# Interface edits in a nanobody designed against prephenate dehydrogenase

The target was prephenate dehydrogenase from Clostridia, possibly represented here by a single domain.

Target sequence: MLRTPKDTFHLKGHSTYLYELICTVPDRPGSIALITGLLGEEEINISDLEILRIREGEGGTIRLGFKTEREVERAFQVLCKADIAVKRRR

Starting nanobody (VHH): QVQLQESGGGLVQAGGSLRLSCAASGRDPRLRVMGWFRQAPGKEREFVAAVYRLGGYTYYADSVKGRFTISRDNAKNTVFLQMNSLKPEDTAVYYCAGRRRVSLKLTEDRFDYWGKGTQVTVSS

Modelled complex:
């Protein structure tokens, strides 16, 4: 029988900590799908995705979350090489 | 190295149609972005259309939307441009272009491989 003590719940809050990228995407059909597909081709798992802002004709801002520093750094490099405006938030 | 070869250019009357083809060949000819640019005399080379290998997403310059259709045959590493309702303003040398890696920028400087171009002339 597995038990989850109270301290484990506090540590679970820390285990949901995500490393984050902020991407600016062009307002074109499929831009988000291309970003997620590109990361999938590189076998980089996206743990969270949030659309922060969409502006008609200007594109949008999305947040991508990753569980490990290795994943977020790999994702950053891949997205930069694809000419995607990306910043590391955490 | 990848080589791009265009075909299908020619002379056509306004309102007519023409289909361009571009075959990629050489060592590892799989290009993740392929597309078309054109250059009229005295003007800068301009983007016409592109298609991504991933998902087959297509993008068009505003001047050709609804008239031109880009498509690709990934097994043959070939891209096509179906040009309908042609106008004299479409007269240009059409260049096939390709990029090995995905990029969301479709500007001339982001394409690594270029064909020699094929002339399209649309008469009134």

The site centred on a hydrophobic helical surface bearing target Leu34, Gly37 and Leu38. Around it lay the target's Pro26 to Gly30 loop, the acidic Glu41 and Glu42, and a helix end and loop spanning Lys81 to Ile84.

All structures and binding effects were computed rather than measured, and may be mistaken. Numbering was sequential along each chain, without an antibody scheme. Each mutant was made by editing the best binder so far, termed the parent sequence, and was compared with it.

## Mutant 1

The mutant combining Ser103 to Tyr and Leu104 to Val in CDR3 was predicted to bind far less tightly than the parent sequence. Binder Ser103 had hydrogen-bonded to target Asp83, while Leu104 had nestled among target Pro26, Leu34, Ile35 and Ile84. No reliable complex was obtained. Crowding by tyrosine or the shorter reach of valine could have been responsible.

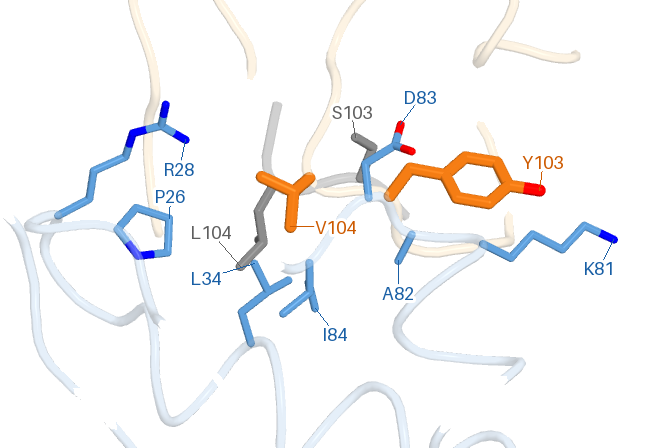
Ser103 to Tyr and Leu104 to Val, with old side chains in gray, new ones in orange and target residues, including Pro26, Leu34 and Asp83, in blue. Here and below, any dashes link polar atoms that lie close in one sampled model; some don't hold up in repeat predictions, and the text doesn't count them.

## Mutant 2

With Tyr59 to Trp in CDR2 and Val102 to Phe in CDR3, the complex was predicted to form more readily. Trp59 preserved tyrosine's packing against target Arg28 and its hydrogen bond to the Pro29 backbone, and added Ser31 and Leu34. Where valine had met only target Leu38, Phe102 also reached Leu34 and Ala82. The larger aromatic groups probably covered more hydrophobic surface, although their contributions were not separated here. Both edits were carried forward.

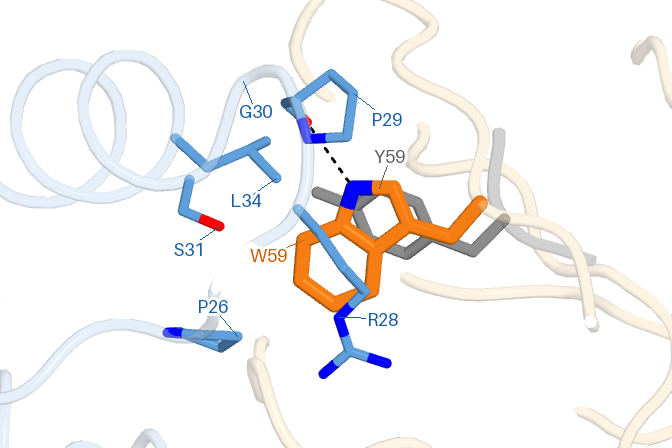
Tyr59 to Trp beside target Arg28, Pro29, Ser31 and Leu34.

## Mutant 3

Carrying Leu54 to Ile in CDR2, the binder was impaired in predicted binding. Isoleucine kept leucine's contacts with target Leu34, Gly37 and Glu41 and added Leu38, while binder Trp59 lost target Ser31. This small exchange did not clearly explain the decline.

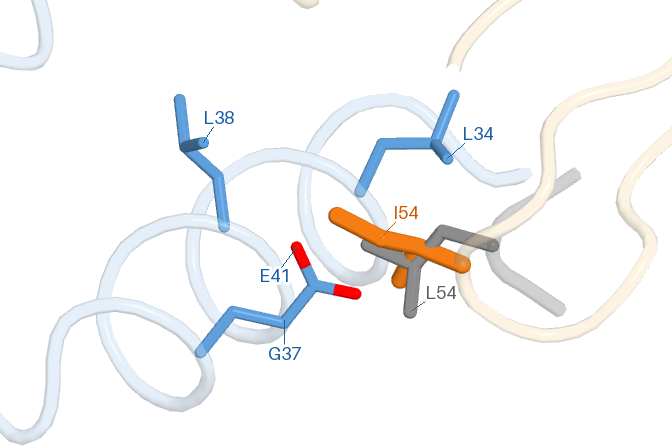
Leu54 to Ile against target Leu34, Gly37, Leu38 and Glu41.

## Mutant 4

Against the parent sequence, Leu54 to Ile with Tyr57 to Ile in CDR2 was predicted to leave binding about unchanged. Ile54 again reached target Leu38, and Ile57 covered target Gly30, Ala33 and Leu34 as tyrosine had. Binder Arg99 lost a salt bridge to target Asp83, and binder Leu104 a backbone hydrogen bond to target Arg28. Comparison with mutant 3 suggested that Ile57 offset the cost of Ile54. The parent sequence was retained.

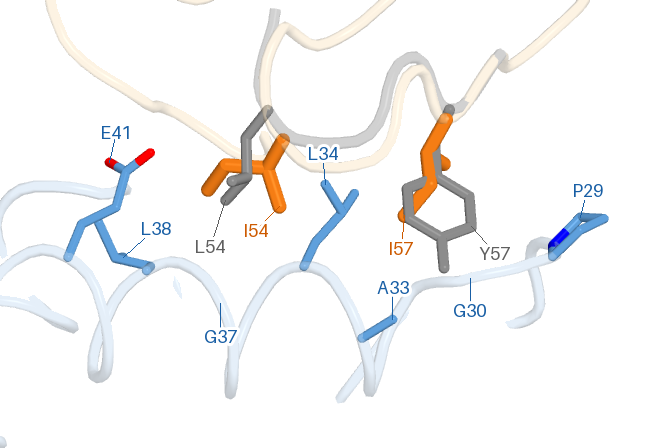
Leu54 to Ile and Tyr57 to Ile along target Gly30, Ala33, Leu34 and Leu38.

## Mutant 5

Tyr57 to Lys in CDR2 with Phe102 to Leu in CDR3 was expected to weaken binding greatly. Both aromatic rings had rested on target Leu34 and its neighbours, and the mutant could not be placed with confidence. A charge beside nonpolar surface, reduced coverage by leucine, or both may have been unfavorable.

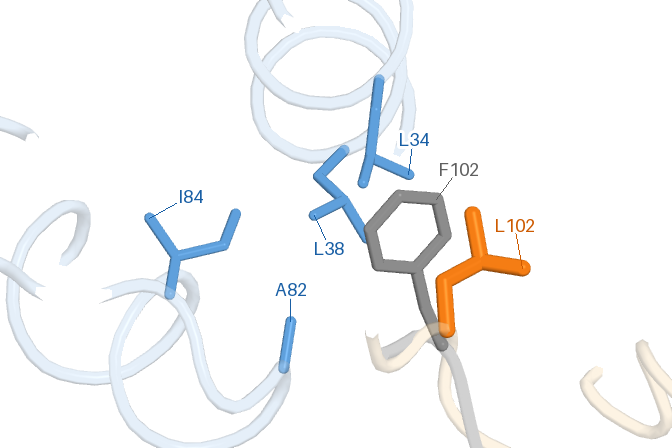
Phe102 to Leu near target Leu34, Leu38 and Ala82.

## Mutant 6

Taken alone, Arg110 to His in CDR3 gave a mutant predicted to bind far less tightly. Arginine had formed a salt bridge with target Asp83, whereas the shorter, mostly neutral histidine made no lasting contact. The binder shifted, gaining interactions with target Leu38, Glu41 and Glu42 as its Leu54 left target Leu34 and Gly37. The salt bridge therefore seemed to help orient the nanobody.

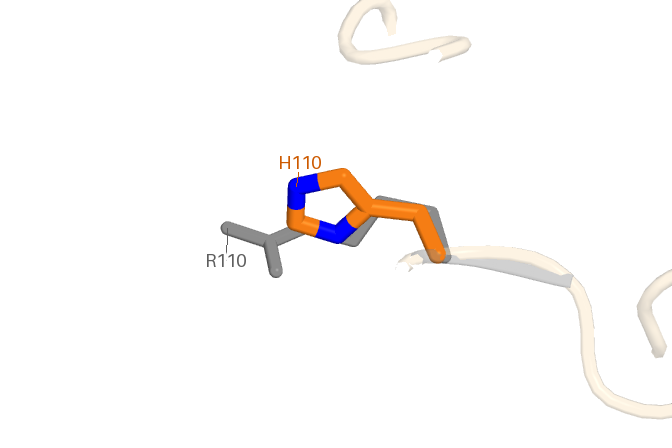
Arg110 to His, with the old binder laid onto the new pose and no target residue near enough to draw.

## Mutant 7

After Tyr57 to Trp in CDR2 and Phe102 to Met, Ser103 to Thr and Leu104 to Asp in CDR3, the complex was predicted to form far less readily. No dependable binding arrangement emerged. Leu104 had occupied a nonpolar patch around target Pro26 and Ile84, where burying a carboxylate would probably be costly, but the other edits could also have contributed.

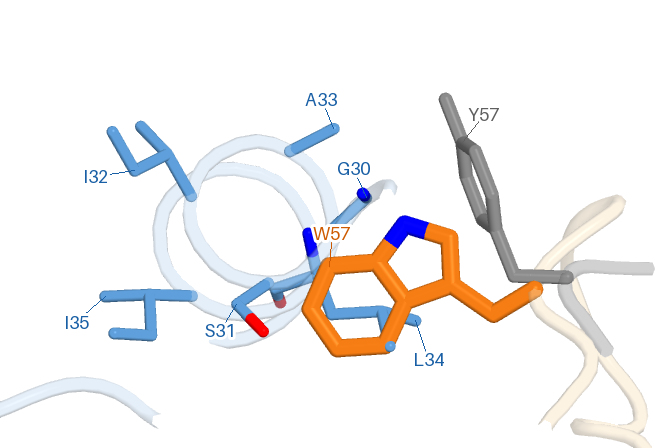
Tyr57 to Trp near target Gly30, Ala33 and Leu34, with the mutant laid onto the earlier pose.

## Mutant 8

Bearing Val33 to Ile in CDR1, Trp59 to Tyr in CDR2, and Arg99 to Asn and Arg100 to Lys in CDR3, the binder showed poorer modelled binding. Binder positions 33 and 100 had no stable target contact before or after. Tyr59 lacked tryptophan's contact with target Ser31, and Asn99 gave up the salt bridge to target Asp83, although binder Arg32 gained one to target Glu42. The smaller ring at position 59 was a plausible but unisolated cause.

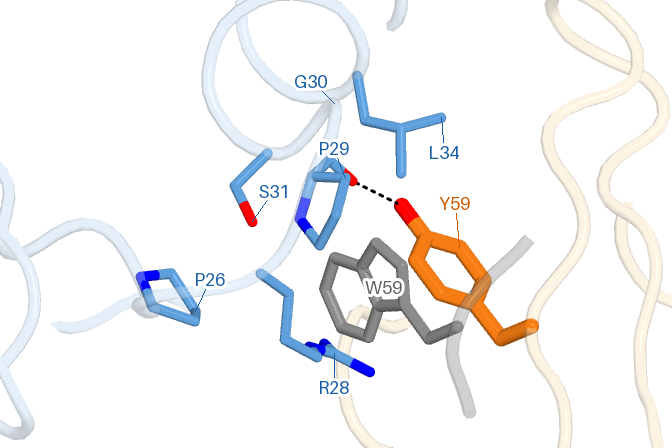
Trp59 to Tyr beside target Arg28, Ser31 and Leu34.

## Mutant 9

Arg32 to Tyr in CDR1, with Arg99 to Asn, Phe102 to Tyr and Lys105 to Met in CDR3, was predicted to make a far poorer binder. Its position on the target was uncertain. The edits removed positive side chains that had faced target Glu41 and Asp83, and added a hydroxyl to the ring that had covered target Leu34 and Leu38. Either change in chemistry might have reduced complementarity.

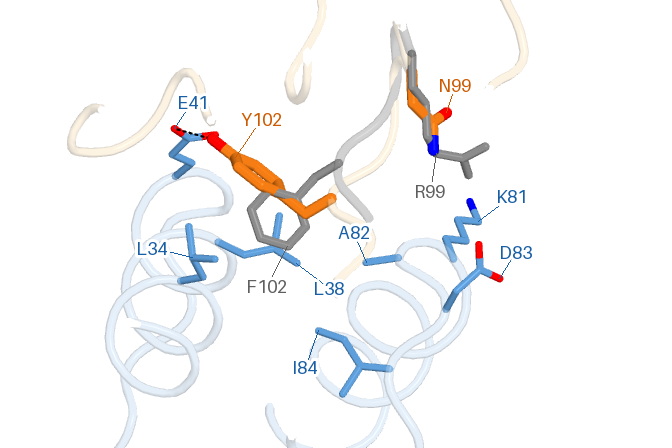
Phe102 to Tyr and Arg99 to Asn near target Leu34, Leu38 and Asp83.

## Mutant 10

Leu31 to Phe and Arg32 to His in CDR1, with Leu54 to Val and Trp59 to Tyr in CDR2, were expected to weaken binding sharply. No convincing complex resulted. Binder Leu31 had made no persistent contact, but Arg32 had paired with target Glu41, and binder Leu54 and Trp59 had both touched target Leu34. Shrinking these side chains together probably sacrificed charge pairing and packing.

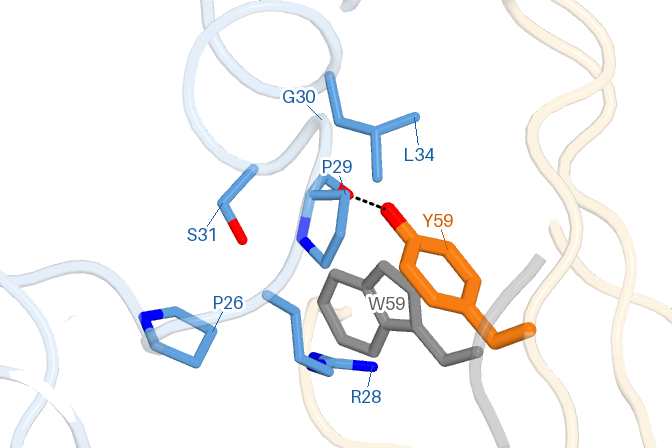
Trp59 to Tyr near target Pro26, Arg28 and Leu34.

## Mutant 11

Taken together, the CDR2 edits Tyr52 to Phe, Leu54 to Ile, Gly56 to Asp and Tyr57 to Ile gave tighter predicted binding. Phe52 stayed on target Leu34, Ile54 added target Leu38, and Ile57 kept target Gly30 and Leu34 but left Ala33. Binder Asp56, like the glycine, had no steady partner. Binder Tyr60 gained a backbone hydrogen bond to target Arg28 as binder Leu104 lost its own, and binder Trp59 and Arg99 lost their respective packing on target Ser31 and salt bridge to target Asp83.

Since the isoleucines alone had been neutral in mutant 4, Phe52, Asp56 or both probably supplied the gain, perhaps because a ring without a hydroxyl better suited the nonpolar helix. All four edits entered the parent sequence.

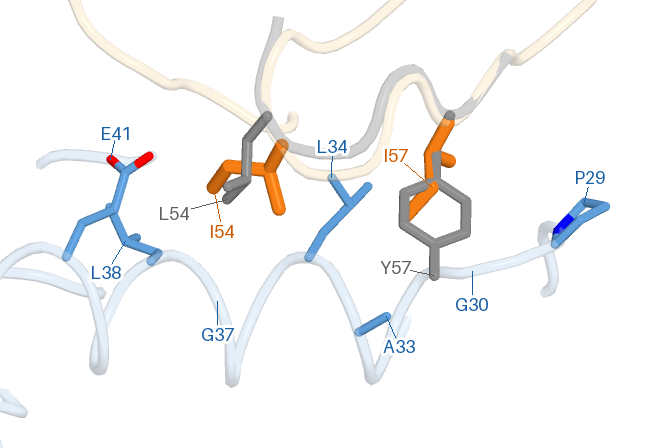
Leu54 to Ile and Tyr57 to Ile against target Gly30, Leu34, Leu38 and Glu41.

## Mutant 12

With Phe52 to Trp and Ile54 to Leu in CDR2, the complex was predicted to form much less readily. Both original side chains had lain against target Leu34, and the mutant had no well-defined placement. The bulkier indole may have crowded this surface, although its effect could not be separated from that of leucine.

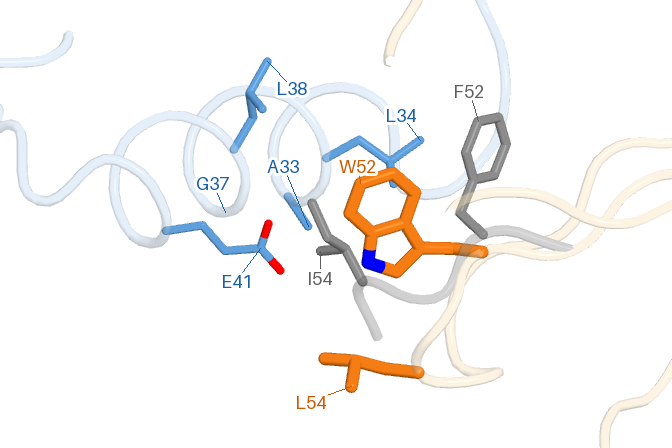
Phe52 to Trp and Ile54 to Leu near target Leu34, Gly37 and Leu38, with the mutant laid onto the earlier pose.

## Mutant 13

Carrying only Trp59 to Tyr in CDR2, the binder was severely impaired in computed binding. Tyrosine retained target Arg28, Leu34 and the hydrogen bond to the Pro29 backbone, but missed Pro26, which tryptophan reached in this parent sequence. The backbone hydrogen bond to target Arg28 also passed from binder Tyr60 back to Leu104. The indole's broader span across loop and helix thus appeared important.

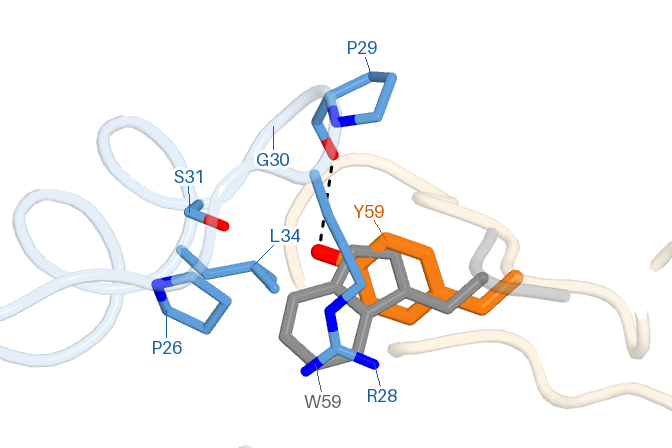
Trp59 to Tyr among target Pro26, Arg28, Pro29 and Leu34.

## Mutant 14

Against the parent sequence, Arg99 to Ser in CDR3 was predicted to yield a better binder. Arginine by then only grazed target Lys81 and Asp83, and serine made no sustained contact. Elsewhere, binder Arg32 gained a salt bridge to target Glu42. Removing a flexible, poorly paired positive charge near target Lys81 may have helped in this background, though the contacts did not establish this. Ser99 was carried forward.

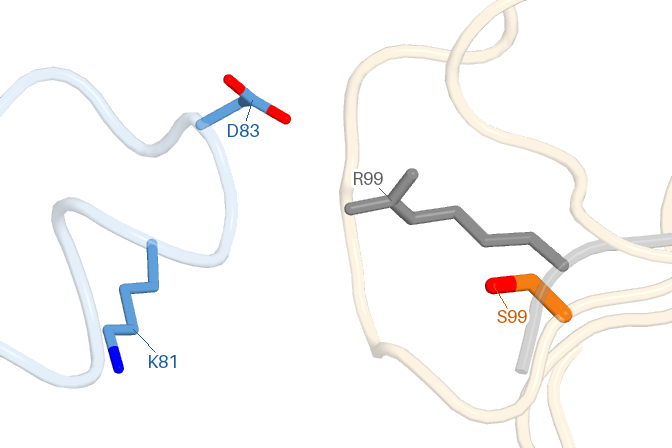
Arg99 to Ser near target Lys81 and Asp83.

## Mutant 15

Ile54 to Leu and Ile57 to Tyr in CDR2, with Phe102 to Leu and Arg110 to Lys in CDR3, were expected to weaken binding greatly. Tyr57 kept target Gly30 and Leu34, and Lys110 preserved the salt bridge to target Asp83. However, Leu54 lost target Leu34 and Leu38, Leu102 lost target Ala82, and binder Trp59 parted from target Pro26 and Pro29. Looser packing seemed a likelier cause than altered charge pairing.

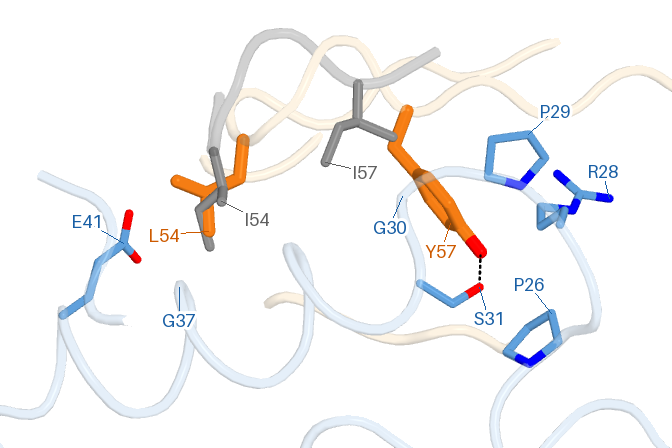
Ile54 to Leu and Ile57 to Tyr near target Gly30, Gly37 and Glu41.

## Mutant 16

Taken alone in the Ser99 background, Trp59 to Tyr in CDR2 gave far weaker predicted binding. Tyrosine still met target Arg28 and Leu34 but lost Pro26 and the hydrogen bond to the Pro29 backbone, while binder Leu104 lost target Leu34. This reinforced the inference that the smaller ring covered the loop inadequately.

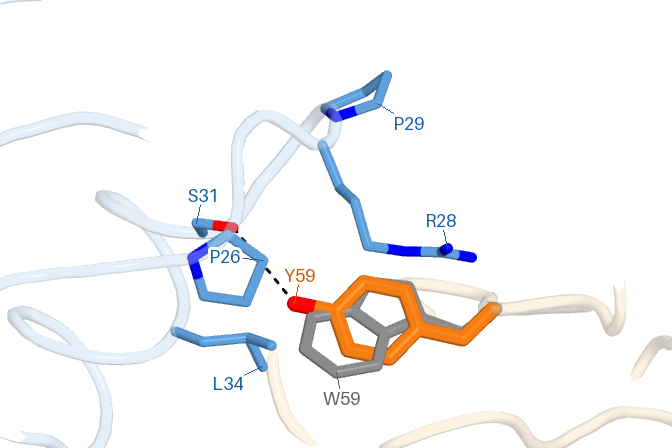
Trp59 to Tyr beside target Pro26, Arg28, Pro29 and Leu34.

## Mutant 17

After Arg53 to Ser and Ile57 to Val in CDR2, and Ser103 to Pro and Leu104 to Trp in CDR3, the complex was predicted to form far less readily. Ser53 lost a marginal contact with target Glu41, and Val57 kept isoleucine's partners. Pro103 lacked serine's hydrogen bond to target Asp83, which binder Lys105 also left. Trp104 newly reached target Thr24, Val25, Ser31 and Ile35 but lost the backbone hydrogen bond to Ala82. Wider packing apparently did not compensate for disturbing the polar contacts of CDR3.

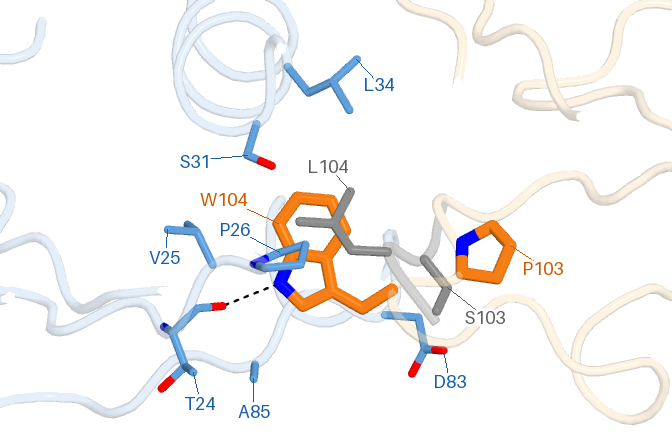
Ser103 to Pro and Leu104 to Trp near target Thr24, Pro26, Leu34 and Asp83, with the old binder laid onto the new pose.

## Final design and preferences of the site

Mutant 14 was the best design overall, with far better predicted binding than the starting nanobody and a confidently modelled interface. It carried Tyr52 to Phe, Leu54 to Ile, Gly56 to Asp, Tyr57 to Ile, Tyr59 to Trp, Arg99 to Ser and Val102 to Phe.

Final sequence: QVQLQESGGGLVQAGGSLRLSCAASGRDPRLRVMGWFRQAPGKEREFVAAVFRIGDITWYADSVKGRFTISRDNAKNTVFLQMNSLKPEDTAVYYCAGSRRFSLKLTEDRFDYWGKGTQVTVSS

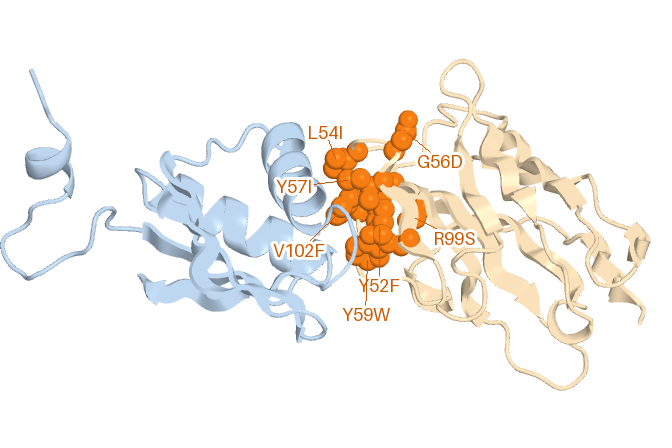
The final complex, with the target in pale blue, the binder in pale orange and side chains that differ from the start as orange spheres.

The predictions favored a hydrophobic cluster around target Leu34, supplied by binder Phe52, Ile54, Ile57, Trp59, Phe102 and Leu104. The large indole of Trp59 had the clearest individual support, whereas Ile54 was favored only in combination. At the rim, the best designs paired binder Arg110 and the Ser103 hydroxyl with target Asp83, and binder Arg32 with target Glu41 and Glu42. A small, neutral serine was preferred to a poorly engaged arginine at binder position 99.

The predictions disfavored tyrosine at binder position 59 and histidine at 110. Combined edits argued more tentatively against enlarging Phe52, shrinking Phe102, placing charge in the hydrophobic cluster, or disturbing Ser103 and Leu104.